# A nanobody against a probable 6-phosphogluconolactonase

The surface this nanobody covers is a patch of β-strands and neighbouring loops on a probable 6-phosphogluconolactonase from a flowering plant.

Target sequence: MFVYVFFELRVPILPNQIYAINDTLPPEGAADDYEARLKQLVWDHVIKVVPTSGLPRFDLMLLGMGPDGHVASLFPGHPLLKETQKWVTHITDSPKPPPERITFTFPVINASAYVAMVVTGPDKAGAVHKALSGGENTGYTDRLPVEMVELEQGEFTWFTDKAAVSMLNEKDTSL

Starting nanobody: QVQLQESGGGLVQAGGSLRLSCAASGNISDLLLMGWYRQAPGKEREFVAAILLPGVTFYADSVKGRFTISRDNAKNTVYLQMNSLKPEDTAVYYCASILGGYWGQGTQVTVSS

Modelled complex:
């Protein structure tokens, strides 16, 4: 069974396997509802789990990245970067509109079998440079949320255009 | 707007092989994750295979080891090589732009016993 999740991409989902956010609920209630639905899918064996932690394990997670290096709704400097207990949580002070969102947490993201990081455009070049070059002389002082995507047991791949990688070493033609 | 055109379906005896092709056009984000689904008579459409990159592929358990998905980005074409075909593989096979939510018209595959 192929189970995938995506964020910050302008894409439709396949009709009969869509598990959408209940946007009639306030943020905390929507996050709790979504987590409960994921737990039901795990119970129904639709979603596999990591045996040691019981975390849901998606076959593929598709992520976008903001110019600030945020992924999902996990923003630089936000306390949610340290969330370890919830699978899905909420934010009410998102620095980008809308201010109220729900998000997967890093434990769930990092439990994925495969993460595809899809990043395009020149406004992403600074964050891409920091994430790929190890951070030296990038103009960023703290670790970006995209750098905290560290799969426990899985594959991580960047999908970029030339503009998004424009700040990498131009002598390296292997890019 | 995504357009998808399948070809290569047909009648084949059990144990045989077929190669399906899907010519695709559209913007890059819609064509990023491409795949094949199938629908047998009286059944719901089910996942068969998906491809993100050469070597980055996903398969239903029922087809692992027998089917191989591939793509040629220069031609915007996705392929499904189907080997060791079984009668239960009989279905209409649909190319999919998975992220775009677009489907081809389908191509019939019939595996006789």
């Amino acid at each position: 069974m192929f189970v995938y999740v995506f964020f910050e991409l302008r894409v439709p989902i396949l009709p009969n396997q869509i598990y959408a956010i209940n946007d009639t609920l306030p943020p905390e209630g929507a996050a709790d509802d979504y987590e409960a639905r994921l737990k039901q899918l795990v119970w129904d064996h639709v979603i596999k789990v990591v045996p040691t932690s019981g975390l849901p394990r998606f076959d593929l997670m598709l992520l976008g990245m903001g110019p600030d290096g945020h992924v999902a709704s996990l923003f630089p400097g936000h306390p949610l970067l340290k969330e370890t207990q919830k699978w899905v949580t909420h934010i009410t002070d998102s620095p980008k509109p809308p201010p109220e969102r729900i998000t997967f947490t890093f434990p769930v993201i990092n439990a994925s079998a495969y993460v595809a990081m899809v990043v395009t455009g020149p406004d992403k070049a600074g964050a891409v440079h920091k994430a790929l070059s190890g951070g030296e002389n990038t103009g960023y002082t703290d670790r970006l949320p995209v750098e905290m995507v560290e799969l426990e047991q899985g594959e991580f791949t960047w999908f970029t255009d030339k503009a998004a990688v424009s700040m990498l070493n131009e002598k390296d033609t292997s890019l | 707007q995504v357009q998808l055109q399948e070809s290569g379906g047909g009648l084949v005896q059990a144990g045989g092989s077929l190669r399906l092709s899907c010519a695709a056009s559209g913007n890059i984000s819609d064509l990023l994750l491409m795949g094949w689904y199938r629908q047998a008579p009286g059944k719901e459409r089910e996942f068969v295979a998906a491809i993100l990159l050469p070597g980055v592929t996903f398969y239903a358990d029922s087809v692992k080891g027998r089917f191989t998905i591939s793509r040629d980005n220069a031609k915007n074409t996705v392929y499904l090589q189907m080997n060791s075909l079984k009668p239960e593989d009989t279905a209409v096979y649909y190319c999919a732009s998975i992220l775009g939510g677009y489907w081809g018209q389908g191509t019939q595959v019939t595996v006789s016993s």

Residues are numbered sequentially along each chain, without an antibody numbering scheme. Every structure and outcome here comes from computation, with no experimental test behind it.

Each candidate is built from and compared with the parent sequence, the best design up to that point. The first parent is the starting nanobody, which has no reliably modelled position on the target.

## Tyrosine in place of Leu99

What does tyrosine in place of the binder's Leu99, in CDR3, do?

Computed binding stays about level. Neither version settles into a dependable pose, so there are no contacts to compare, and the parent sequence stands.

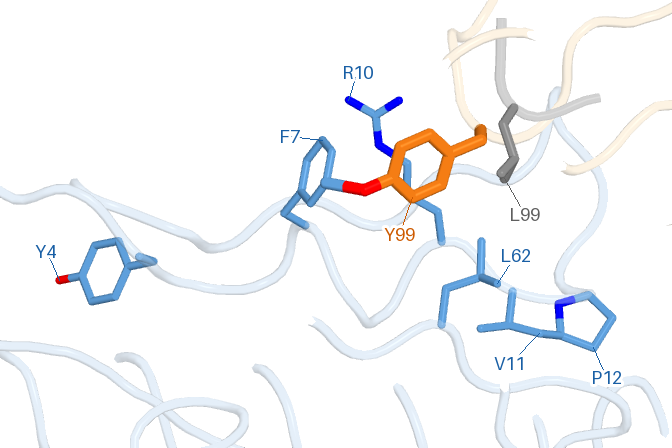
Tyrosine in place of Leu99 near target Phe7, Val11 and Leu62, with the old side chain gray, the new one orange and target residues blue. Here and below, any dashes link polar atoms that lie close in one sampled model; the discussion ignores those that don't recur across predictions.

## Methionine in place of Ala50 and Leu99

What happens with methionine in place of both Ala50 in CDR2 and Leu99 in CDR3?

Computed binding goes up, and this candidate becomes the parent sequence. A defined pose appears, with Met50 against the target's Met1 and Val3, and Met99 against its Leu62. Flexible, nonpolar side chains plausibly suit these greasy partners, though the gain cannot be assigned to either replacement alone.

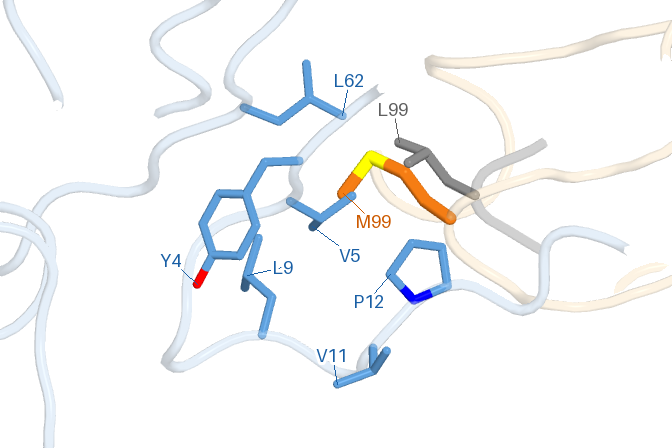
Methionine in place of Leu99, with target Val5, Leu9 and Leu62.

## Asparagine in place of Leu33, methionine in place of Phe58

How does the binder fare with asparagine in place of Leu33 in CDR1 and methionine in place of Phe58 in CDR2?

Computed binding goes down sharply. In the parent, Leu33 rests on the target's Leu60 and Leu62, and Phe58 on its Met1 and Leu60, while the candidate has no trustworthy pose. A polar amide among leucines and the loss of an aromatic ring could each contribute.

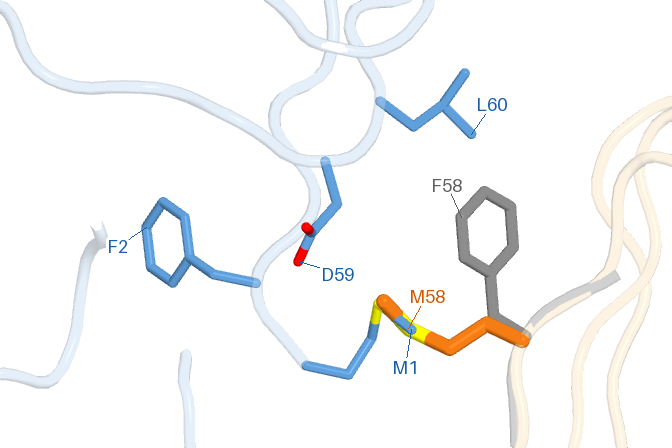
Methionine in place of Phe58, laid onto the parent's pose, with target Met1, Asp59 and Leu60.

## Aspartate in place of Phe58

What about aspartate in place of Phe58 on its own?

There is a large drop in computed binding. The ring's contacts with target Met1 and Leu60 give way to an uncertain pose. A short, charged side chain probably cannot cover these nonpolar residues, and the target's nearby Asp59 may repel it.

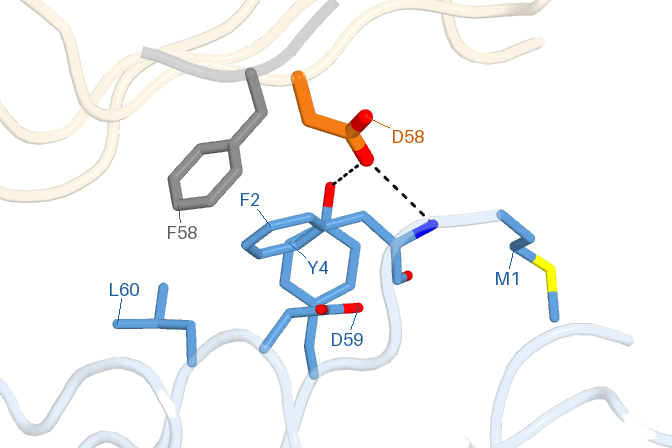
Aspartate in place of Phe58, with target Met1, Asp59 and Leu60.

## Lysine in place of Gly101

What follows from lysine in place of Gly101 in CDR3?

Computed binding falls a long way. The glycine only grazes the target's Ile13, and with lysine the binder has no clear placement. So faint a contact explains little, but the loop may need glycine's small size or backbone freedom.

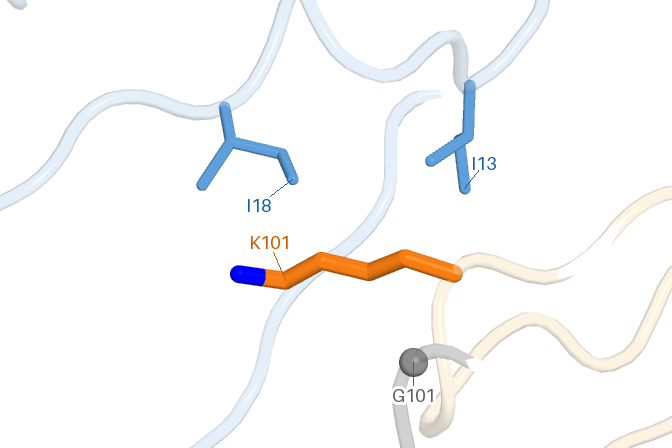
Lysine in place of Gly101, with target Ile13 and Ile18.

## Tryptophan in place of Ile98

How does tryptophan in place of Ile98 in CDR3 compare?

It brings computed binding down. Isoleucine lies against Pro12 and Leu14 in a target loop, whereas the tryptophan candidate cannot be placed with confidence. Both side chains are hydrophobic, so the bulk of the rings is the likelier problem.

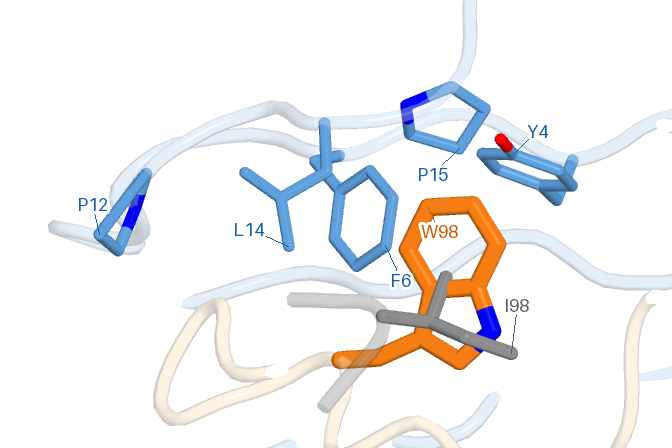
Tryptophan in place of Ile98, with target Pro12, Leu14 and Pro15.

## Leucine in place of Ser29

What comes of leucine in place of Ser29 in CDR1?

Computed binding goes up, making this the new parent sequence. Serine has no consistent partner, and leucine just brushes the target's Val118. The pose also shifts: the binder's Trp103 gains target Leu14, while its Phe47 and Phe58 leave target Met1 and its Met50 leaves target Val3. The benefit may owe more to this reseating than to the light new contact.

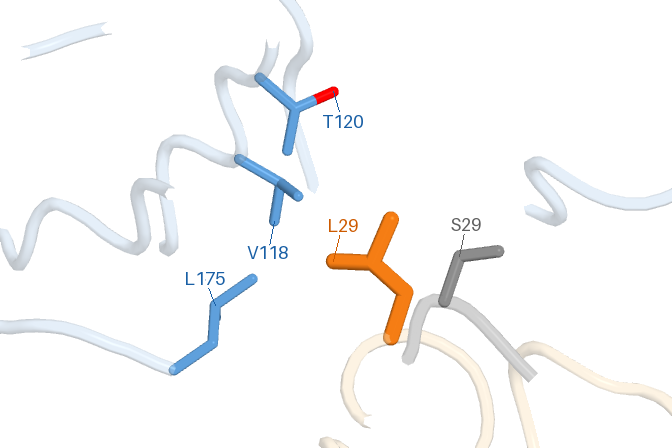
Leucine in place of Ser29, with target Val118, Thr120 and Leu175.

## Valine in place of Leu52

What is the effect of valine in place of Leu52 in CDR2?

Computed binding drops steeply. Leucine sits against Tyr114 and Phe159, aromatic residues on the target's strands, and with valine no convincing pose remains. Valine is shorter and branches next to the backbone, so it may fail to reach the rings.

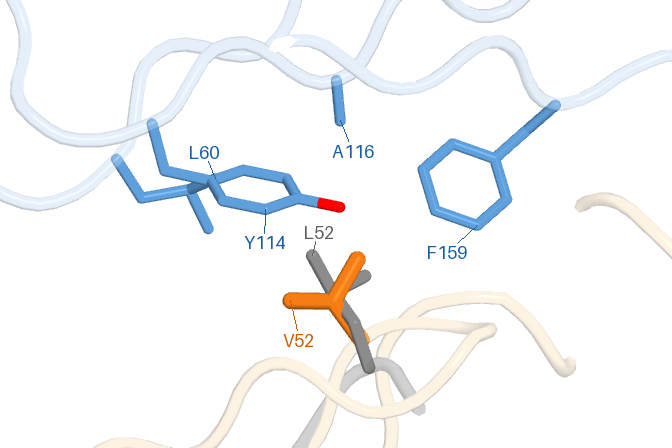
Valine in place of Leu52, with target Tyr114 and Phe159.

## Methionine in place of Leu52

And methionine in place of Leu52?

Computed binding goes down, though less than with valine. Leucine's fit against target Tyr114 and Phe159 again gives way to an unresolved pose. Methionine has the reach and is nonpolar, which suggests that leucine's branched shape matters too.

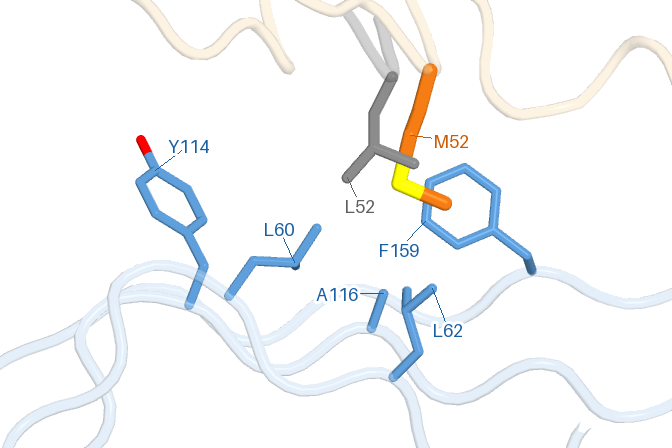
Methionine in place of Leu52, with target Tyr114, Ala116 and Phe159.

## Phenylalanine in place of Leu52

Where does phenylalanine in place of Leu52 leave the design?

Far lower in computed binding. A ring could in principle pair with target Tyr114 and Phe159, yet the candidate finds no dependable pose. The space that holds leucine may be too tight for a broad, rigid side chain.

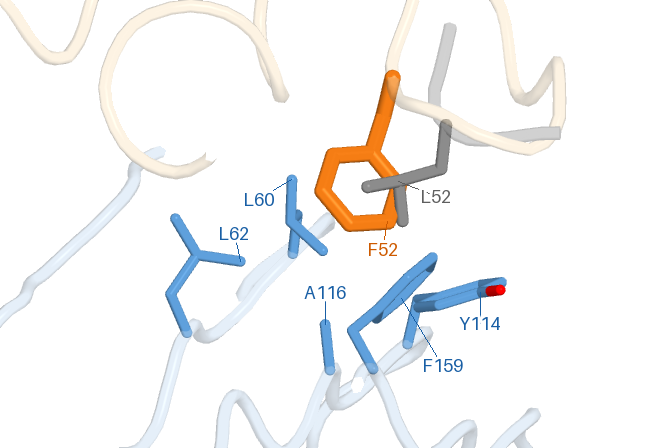
Phenylalanine in place of Leu52, with target Leu60, Tyr114 and Phe159.

## Leucine in place of Met99

What does leucine in place of Met99, restoring the starting CDR3 residue, do?

Computed binding hardly moves, and the parent sequence is kept. Methionine touches target Leu62, while leucine also reaches Val5 and Phe7 in a shifted pose. The binder's Arg45 gains a backbone hydrogen bond to target Asn16 but leaves target Leu14, and its Glu44 loses a hydrogen bond to Asn16. These changes may cancel, and in this background either side chain serves.

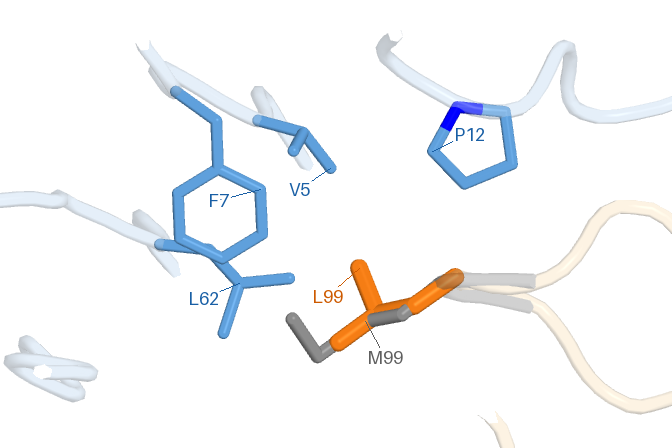
Leucine in place of Met99, with target Val5, Phe7 and Leu62.

## Glycine in place of Leu53, serine in place of Gly100

What results from glycine in place of Leu53 in CDR2 together with serine in place of Gly100 in CDR3?

Computed binding is essentially unchanged, so neither is carried forward. Leu53 leans on target Phe159, which glycine only skims. Gly100 grazes target Arg10, while serine has no lasting contact. Leu53 appears less critical than Leu52, although the paired replacements could offset each other.

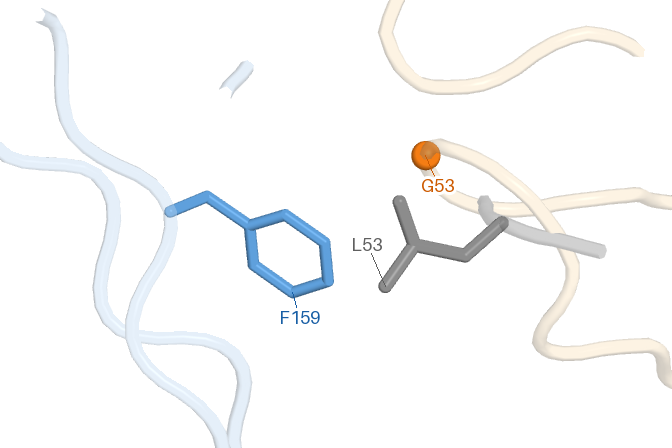
Glycine in place of Leu53 beside target Phe159, with the parent laid onto the candidate's pose.

## Threonine in place of Leu52

How does threonine in place of Leu52 fare?

Computed binding goes down heavily. No reliable pose replaces leucine's packing against target Tyr114 and Phe159. Threonine adds a hydroxyl to a valine-like shape, and since valine also loses heavily, poor fit may be explanation enough.

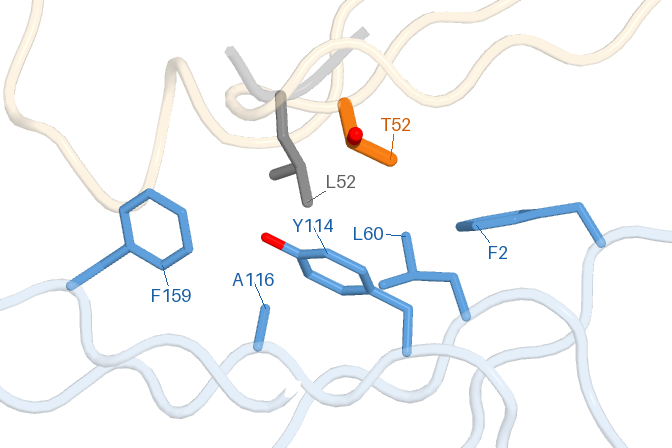
Threonine in place of Leu52, with target Tyr114, Ala116 and Phe159.

## Asparagine in place of Pro54

What happens with asparagine in place of Pro54 in CDR2?

Computed binding goes up strongly, and the candidate takes over as parent sequence. Proline has no stable contact, whereas asparagine hydrogen-bonds to target Tyr114 and lies against Phe159. Its amide plausibly suits a spot where a tyrosine offers a polar partner beside an aromatic face. Removing proline may also free the loop's backbone.

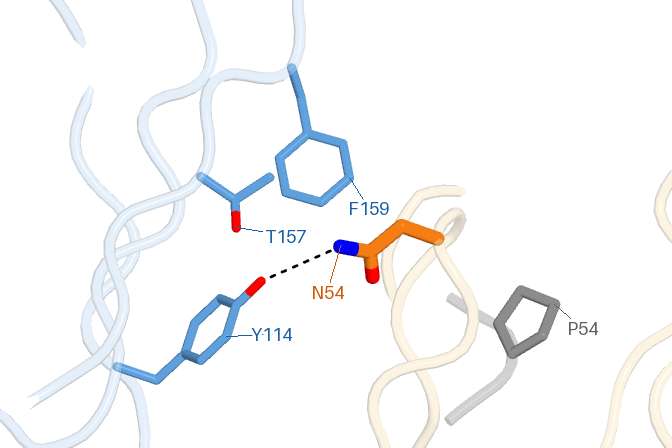
Asparagine in place of Pro54, with target Tyr114, Thr157 and Phe159 and the parent laid onto the candidate's pose.

## Methionine in place of Leu33, isoleucine in place of Leu53

What do methionine in place of Leu33 and isoleucine in place of Leu53 do together?

Computed binding goes down, and the parent sequence stays. Binder position 33 trades target Leu60 for Leu62, isoleucine keeps leucine's contact with target Phe159, and the binder's Phe58 loses target Asp59. Looser packing around Asp59 and Leu60 may be the cost, but neither replacement can be singled out.

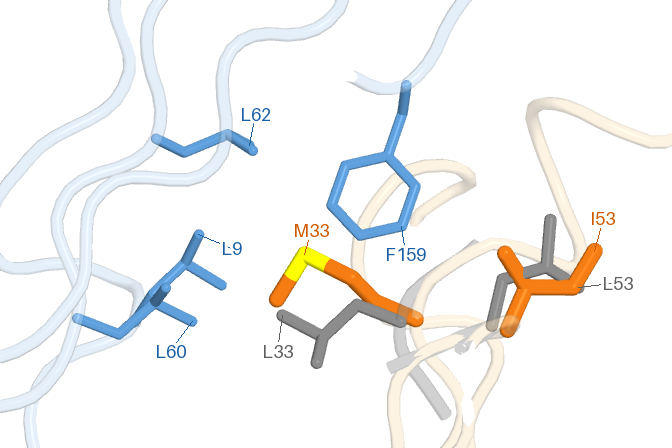
Methionine in place of Leu33 and isoleucine in place of Leu53, with target Leu60, Leu62 and Phe159.

## The resulting design

The best design carries leucine in place of Ser29, methionine in place of Ala50 and Leu99, and asparagine in place of Pro54. Its computed binding is far above the start's, and its interface is confidently modelled.

Final nanobody: QVQLQESGGGLVQAGGSLRLSCAASGNILDLLLMGWYRQAPGKEREFVAMILLNGVTFYADSVKGRFTISRDNAKNTVYLQMNSLKPEDTAVYYCASIMGGYWGQGTQVTVSS

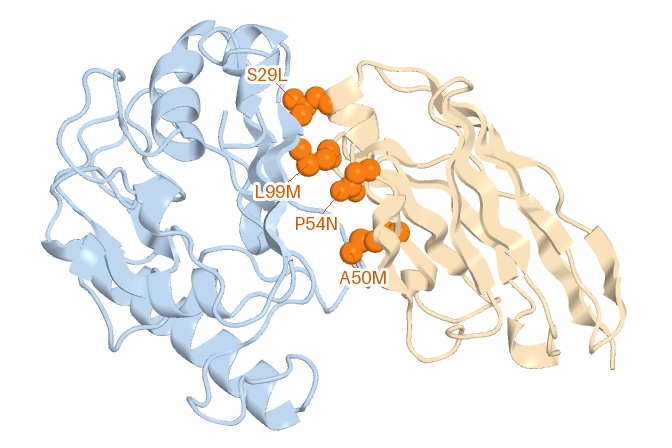
The whole final complex, with the target pale blue, the binder pale orange and side chains that differ from the start as orange spheres.

## What this target wants from a binder

The predictions favor mostly nonpolar packing, led by CDR2, on the target's Tyr114, Phe159 and Leu60. At binder position 52 they favor leucine, which meets both aromatic rings and outperforms valine, threonine, methionine and phenylalanine. At 54 they favor asparagine, which adds a hydrogen bond to Tyr114 and rests on Phe159.

Around this core, binder Leu33, Met50 and Phe58 cover target Leu60, with Phe58 also reaching Asp59 and Tyr114. Binder Leu32 meets target Val118 and Phe159, Val56 meets Tyr114, and Ile98 meets Val11, all consistent with keeping these positions hydrophobic. Leu53 also touches Phe159 but seems more tolerant. Leucine is preferred to serine at 29, and either methionine or leucine serves at 99, though neither position is among the final model's main contacts.

The predictions argue against aspartate at 58, tryptophan at 98 and lysine at 101, and against both paired replacements involving Leu33. Hydrophobicity alone does not appear sufficient here, since the side chain's size and shape must also fit.